Side-chain replacements in a minibinder against a Pseudomonadota hydrolase

Target, a hydrolase from Pseudomonadota: MNTTRPKTIFVDVDDTLVRSVGQTRIPMAAVIAHIRRLHDAGHLLYLWSSGGADYARASAEELGIAHCFQAFLPKPQAYIDDQAVADWRFCRHILPANSGEIE

Starting binder: QSLEALFFDLAYYLAQGDFKKAKETLRKILKAIPGKESAIEAGKHAGSYFLAELAGDPELQKRAEAAINEVIEEFKAQ

This is the structural model for those sequences.
Amino acid sequence: MNTTRPKTIFVDVDDTLVRSVGQTRIPMAAVIAHIRRLHDAGHLLYLWSSGGADYARASAEELGIAHCFQAFLPKPQAYIDDQAVADWRFCRHILPANSGEIE
Amino acid sequence: QSLEALFFDLAYYLAQGDFKKAKETLRKILKAIPGKESAIEAGKHAGSYFLAELAGDPELQKRAEAAINEVIEEFKAQ
């Protein structure tokens, strides 16, 4: 039986899993549900944020999905690579509204 | 019950078409947020996000929107 090949997927926190309105953090329920499905499908998920690794971990714990992630990372301010990310042939940028495009 | 849990319940009840429970849940959310104007703003943003998730079922979305608007207007009038 055919199965989807496991992918390595980086997921953002703000405006992806939560939207902040003043002091209120509104969970983006459909994206969060899909993160659970991606985890259950065997994909390797990493959560990152400009707010840092501890903020990413705390956010995932708050949302009840910390167990879905392999690690929590800051977003890089630089990356050292011989190719720009735009030239990576197998890396997709997927907007949160389109999260279902990856299965 | 935490505010996050209430938001998850709201999204669930809207998707199920359980507008009695959806409205009840939104009322709890609005009361839990300090400041009337802040509560209205957060409620409207949450409504927008959860309604967008229902775009695949326009009739459900229309009814969900009516339920959300009813509670927001009710809260404004208090």

Every structure and every effect on binding described here was computed rather than measured.

1. The first variant had glutamate in place of Tyr49, a residue of the binder's third helix that hydrogen-bonded to target Arg19 and lay against both Arg19 and Ile26. It was predicted to bind more weakly than the starting design, which remained the current lead. No reliable bound arrangement emerged, so the loss of the ring's packing and the hydroxyl's bond is only a plausible explanation.

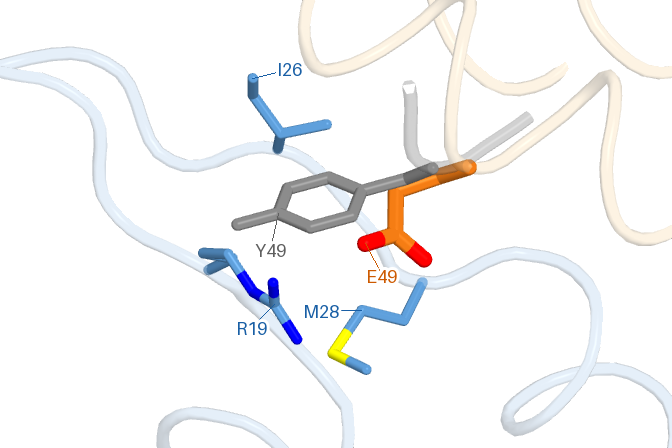
Glutamate (orange) in place of binder Tyr49 (gray), with target Arg19, Ile26 and Met28 in blue. Here and below, any dashes link polar atoms that lie close in one sampled model; the description keeps to bonds found in a majority of the models.

2. Tyrosine went in place of Phe50, also on the binder's third helix, where the old ring only grazed target Ile26, Pro27 and Ala29. This variant was predicted to bind much more tightly and became the current lead. Tyr50 hydrogen-bonded to the backbone of target Pro27, and binder Tyr49 gained contact with target Met28. Tyrosine adds only a hydroxyl to phenylalanine, so that group probably anchored a previously loose ring.

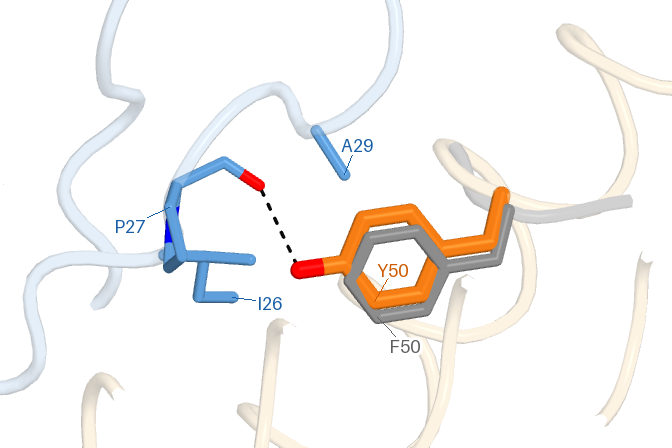
Tyrosine in place of binder Phe50, with target Ile26, Pro27 and Ala29.

3. Two replacements came together: lysine in place of Phe8 and threonine in place of Tyr50. Phe8, on the binder's first helix, had covered target Pro27, Ala29 and Ile32, while Tyr50 had bonded to the Pro27 backbone. The pair was predicted to bind far more weakly and was dropped. The complex could not be modelled with confidence. Losing either the nonpolar cover or the hydrogen bond might have been responsible.

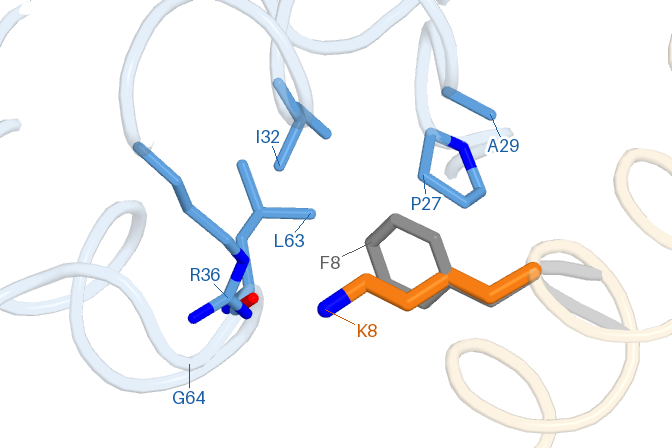
Lysine in place of binder Phe8, laid onto the earlier design's pose, with target residues including Pro27, Ala29 and Ile32.

4. Glutamine was tried in place of Glu53, which reached from the binder's third helix to touch target Ala30 and hydrogen-bond to the backbone of Ala29 and Ala30. Predicted binding weakened, and glutamate stayed. Gln53 still touched Ala30 but made neither bond. A charged carboxylate likely suits the backbone NH groups at the start of this target helix better than a neutral amide does.

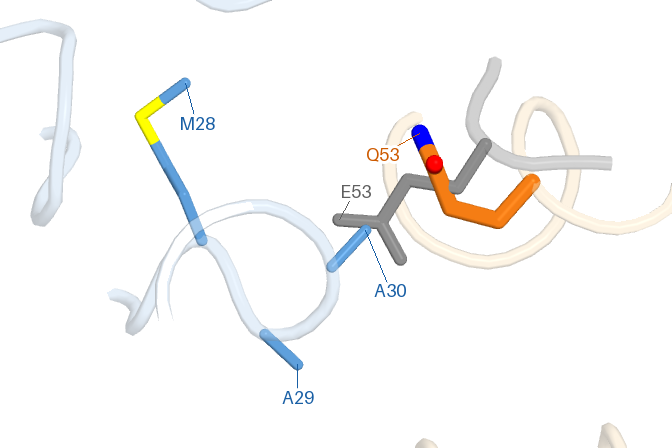
Glutamine in place of binder Glu53, with target Met28, Ala29 and Ala30.

5. This variant carried methionine in place of Phe7 on the binder's first helix and isoleucine in place of His45 on its third. Phe7 had rested on target Thr24, Ile26 and Pro27, and His45 on target Val21. It was predicted to bind much more weakly, so neither replacement was kept. With no dependable model of the complex, contacts could not explain the loss or divide it between the two.

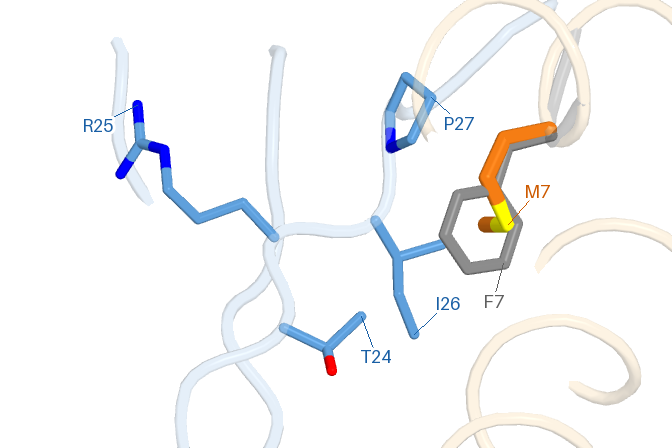
Methionine in place of binder Phe7, laid onto the earlier design's pose, with target Thr24, Arg25, Ile26 and Pro27.

6. Valine stood in place of binder Glu53, the hydrogen-bonding partner of the target backbone at Ala29 and Ala30. The variant was predicted to bind more weakly and was set aside. Val53 kept contact with Ala30, but its hydrocarbon side chain cannot form hydrogen bonds, and packing alone apparently did not compensate.

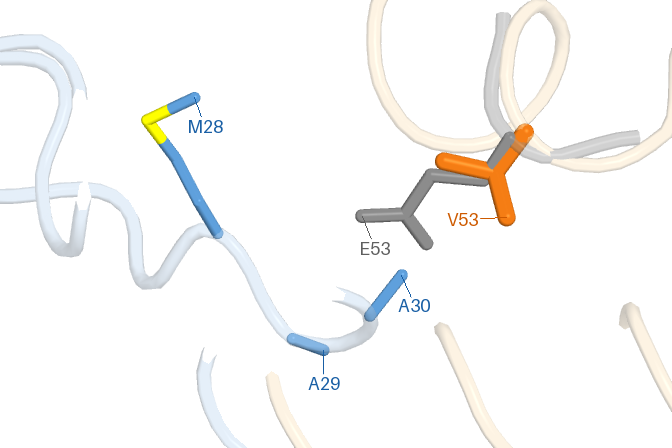
Valine in place of binder Glu53, with target Met28, Ala29 and Ala30.

7. Methionine in place of Phe7 was paired with valine in place of Ala42, on the binder's third helix. Both old residues had touched target Thr24, and Phe7 also met Ile26 and Pro27. The prediction was for weaker binding, leaving the current lead unchanged. Met7 kept Ile26 and Pro27 but lost Thr24, while Val42 spread across target Val21, Thr24 and Ile26. Removing the ring may have outweighed the added packing, though this variant did not separate the two effects.

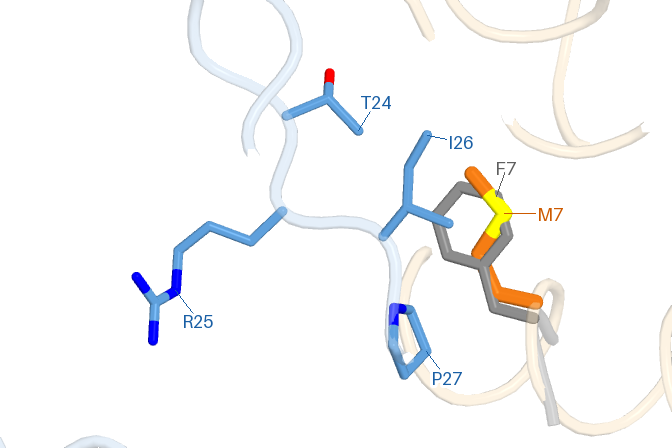
Methionine in place of binder Phe7, with target Thr24, Arg25, Ile26 and Pro27.

8. Aspartate in place of Tyr12 was paired with valine in place of Ala42. Tyr12, on the binder's first helix, had no lasting contact with the target, while Ala42 touched target Thr24. Predicted to bind more tightly, this variant became the current lead with both replacements. Val42 met target Val21 as well as Thr24, and Asp12 made no stable contact. Fuller nonpolar packing by valine is a reasonable guess at the cause, but an indirect contribution from aspartate could not be excluded.

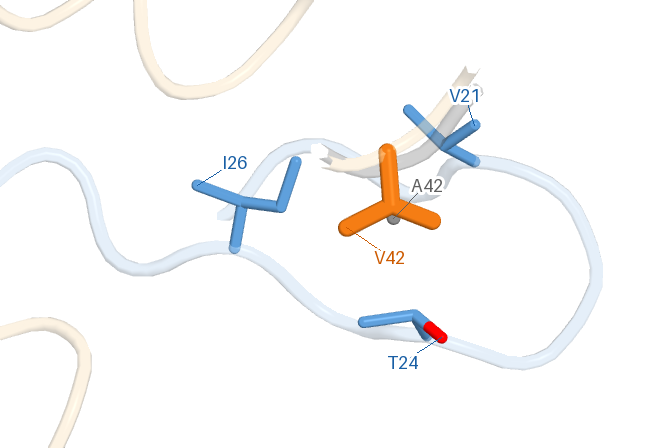
Valine in place of binder Ala42, with target Val21, Thr24 and Ile26.

9. Serine was put in place of binder Glu53, which still touched target Ala30 and bonded to the backbone of Ala29 and Ala30. Binding was predicted to be weaker, and the replacement was discarded. Ser53 only brushed Ala30. Although serine can form hydrogen bonds, it was probably too short to make them here.

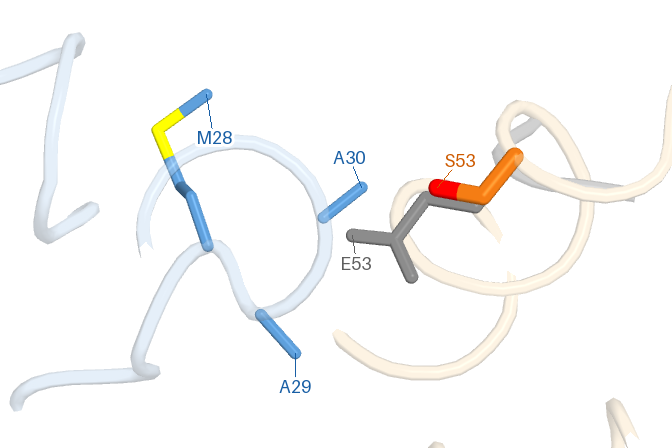
Serine in place of binder Glu53, with target Met28, Ala29 and Ala30.

10. Lysine went in place of Glu4, a residue of the binder's first helix that lay against target Glu62, bringing two negative charges together. The variant was predicted to bind more weakly and was not kept. Yet Lys4 formed a salt bridge with Glu62, bonded to the backbone of target Arg25 and touched Arg25, Pro27 and Glu62, while binder Tyr49 gained a hydrogen bond to target Arg19. These contacts did not explain the outcome, a reminder that an added salt bridge need not improve a design.

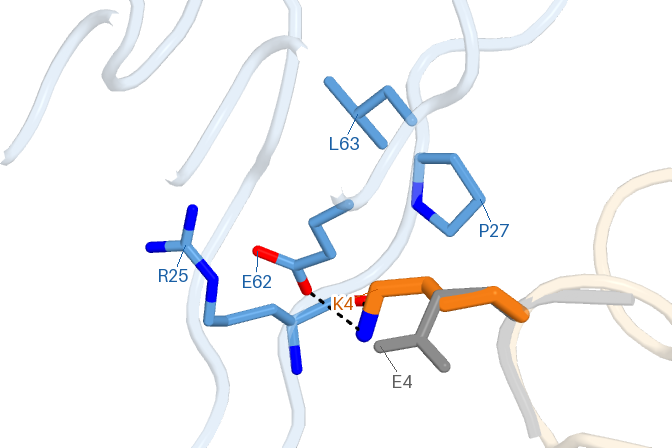
Lysine in place of binder Glu4, with target Arg25, Pro27, Glu62 and Leu63.

11. Histidine was tried in place of binder Phe7, whose ring lay over target Thr24, Ile26 and Pro27. Much weaker binding was predicted, so phenylalanine stayed. The variant's position on the target was too uncertain to give contacts. A smaller, more polar ring presumably matched this largely nonpolar patch poorly.

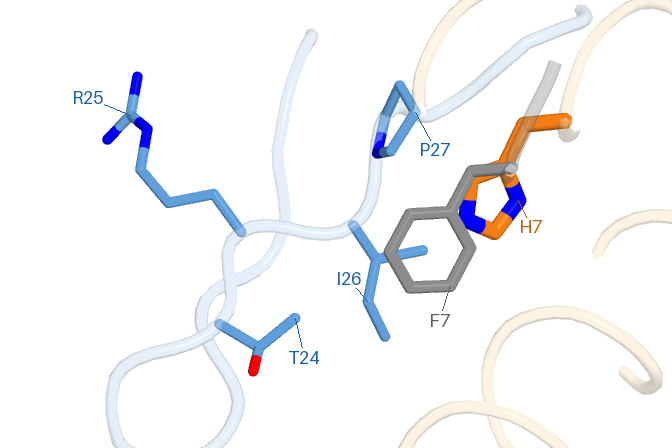
Histidine in place of binder Phe7, with target Thr24, Arg25, Ile26 and Pro27.

12. The binder received aspartate in place of Glu4, the neighbor of target Glu62, and glutamine in place of Phe7, which covered target Thr24, Ile26 and Pro27. It was predicted to bind far more weakly, and the current lead stood. No trustworthy complex was obtained. Aspartate retains the negative charge and glutamine trades a ring for a polar amide, but their separate effects remained unknown.

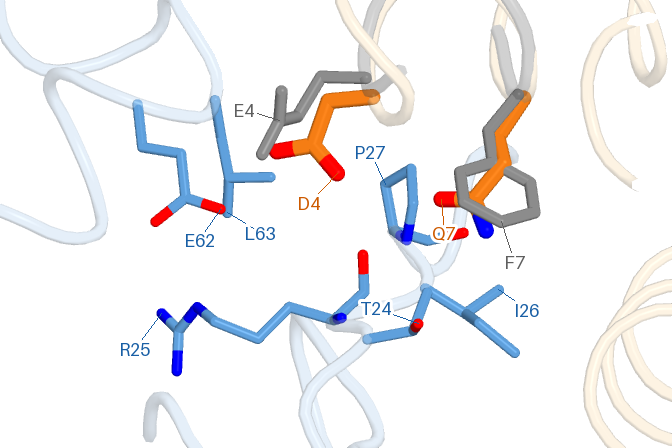
Glutamine in place of binder Phe7 and aspartate in place of Glu4, laid onto the earlier design's pose, with target residues including Thr24, Ile26, Pro27 and Glu62.

13. Methionine in place of binder Phe7 was now the sole replacement, again facing target Thr24, Ile26 and Pro27. This variant was predicted to bind more weakly and was dropped. Met7 held on to Ile26 and Pro27 but did not reach Thr24. A flexible nonpolar chain seemingly replaced only part of the broad surface that the ring supplied.

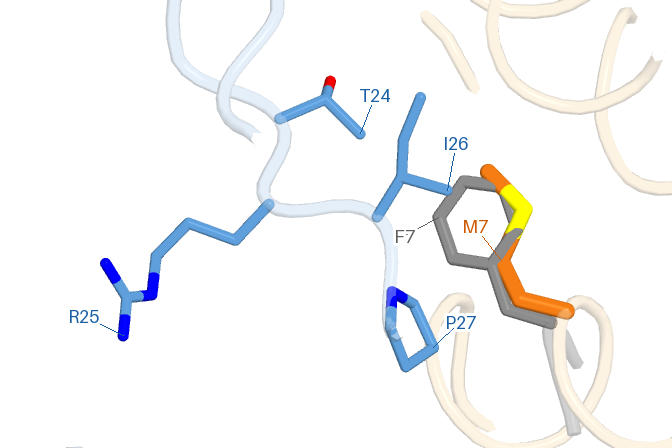
Methionine in place of binder Phe7, with target Thr24, Arg25, Ile26 and Pro27.

14. Serine in place of Val42 came with valine in place of His45. Both binder residues had touched target Val21, and Val42 also met Thr24. Predicted binding was weaker, and neither was carried forward. Ser42 touched only Thr24, while Val45 met target Val21 and Ile26. Elsewhere, binder Tyr49 lost contact with Ile26, and binder Glu53 lost its bond to target Ala29. The third helix may have sat less well, through either replacement or both.

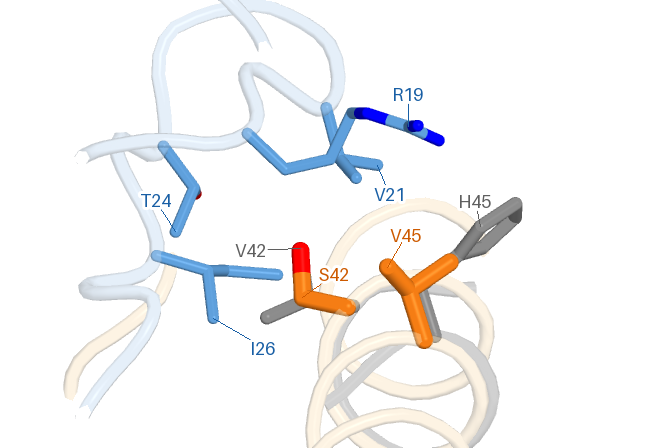
Serine in place of binder Val42 and valine in place of His45, with target Arg19, Val21, Thr24 and Ile26.

15. Asparagine stood in place of binder Val42, which rested against target Val21 and Thr24. The variant was predicted to bind much more weakly, so valine remained. Asn42 kept both contacts and added a hydrogen bond to Thr24, so the contacts alone did not account for the drop. One possibility is that stripping water from the amide beside Val21 cost more than the bond returned.

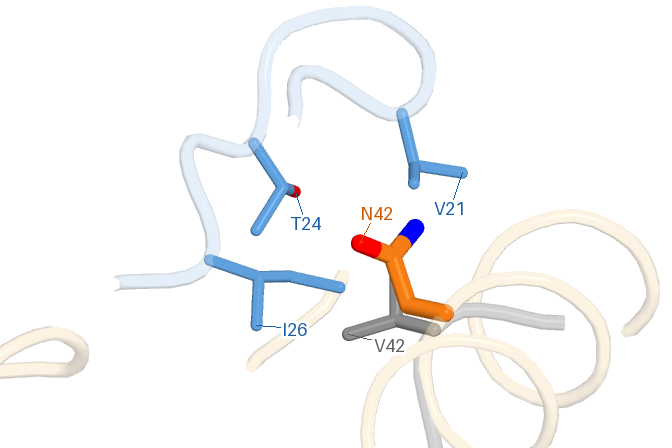
Asparagine in place of binder Val42, with target Val21, Thr24 and Ile26.

16. Lysine in place of Phe8 was combined with valine in place of Ala46, on the binder's third helix. Phe8 had covered target Pro27, Ala29 and Ile32, and Ala46 had touched target Ile26. Far weaker binding was predicted, and both were discarded. Lys8 made no persistent contact, while Val46 still met Ile26. Binder Tyr50 gained contact with target Ala29, but binder Glu53 lost its bond to that residue. Lost aromatic packing is a likely contributor, although crowding by Val46 could also have mattered.

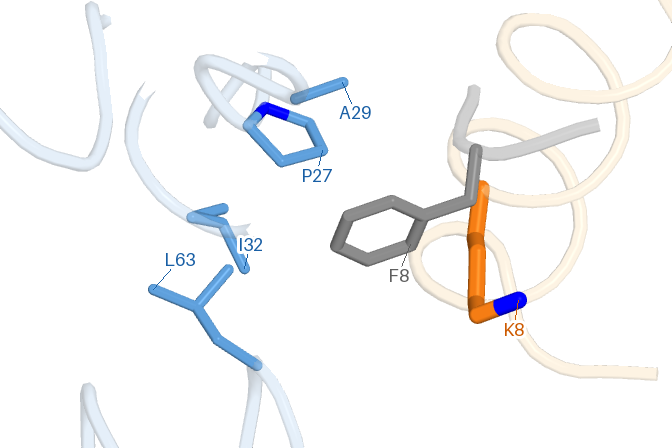
Lysine in place of binder Phe8, with target Pro27, Ala29, Ile32 and Leu63.

17. Isoleucine was put in place of binder Glu4, which lay against the like-charged target Glu62. This variant was predicted to bind more tightly and became the current lead. Ile4 fitted against target Arg25, Pro27 and Glu62. Lysine had reached the same three residues and also removed the repulsion, so the site appeared to prefer an uncharged, nonpolar side chain to either charge.

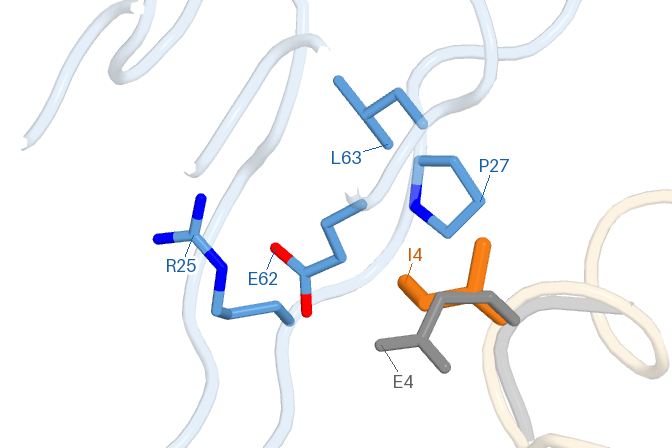
Isoleucine in place of binder Glu4, with target Arg25, Pro27, Glu62 and Leu63.

18. Valine was tried in place of binder Tyr50, which hydrogen-bonded to the backbone of target Pro27. It was predicted to bind much more weakly, and tyrosine stayed. Val50 had no sustained contact with the target, and binder Glu53 lost its bond to target Ala29. Valine lacks both the reach and the hydroxyl of tyrosine, which probably helped steady the neighboring bond as well.

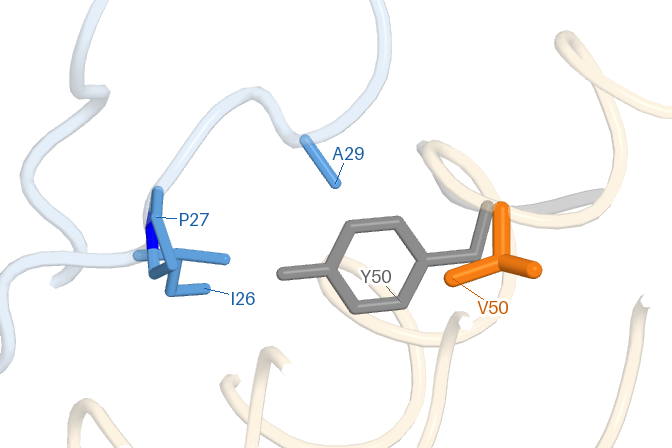
Valine in place of binder Tyr50, with target Ile26, Pro27 and Ala29.

The best design overall was variant 17, with isoleucine in place of Glu4, aspartate in place of Tyr12, valine in place of Ala42 and tyrosine in place of Phe50. It was predicted to bind much more tightly than the starting design, and its interface was modelled with confidence.

Final binder: QSLIALFFDLADYLAQGDFKKAKETLRKILKAIPGKESAIEVGKHAGSYYLAELAGDPELQKRAEAAINEVIEEFKAQ

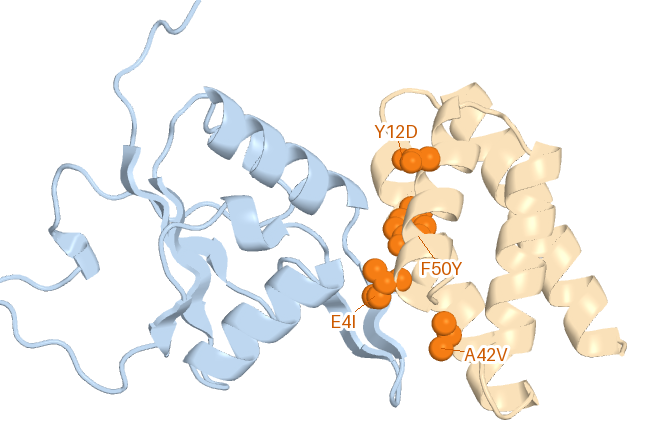
The whole final complex, with the target in pale blue, the binder in pale orange and the side chains that differ from the start as orange spheres.

Taken together, the predictions favored a binder that covered the target's strand residues Val21, Thr24, Ile26 and Pro27 with mostly nonpolar side chains. On the binder's first helix, that meant isoleucine at position 4 and phenylalanine at 7, with Phe8 extending the cover to target Ala29 and Ile32. On its third helix, it meant valine at 42, alongside Ala46 against target Ile26, and Glu41 and His45 against target Val21. The preferences at binder positions 8, 45 and 46 were less certain because these changed only in pairs, and position 41 was never varied.

The predictions also favored three hydrogen-bonding side chains on the binder: Tyr49 to target Arg19, Tyr50 to the backbone of target Pro27, and Glu53 to the backbone of target Ala29 and Ala30. They argued against a charge at binder position 4, polar side chains at 7 or 42, giving up the rings at 7, 49 or 50, and neutral or shorter substitutes for the glutamate at 53.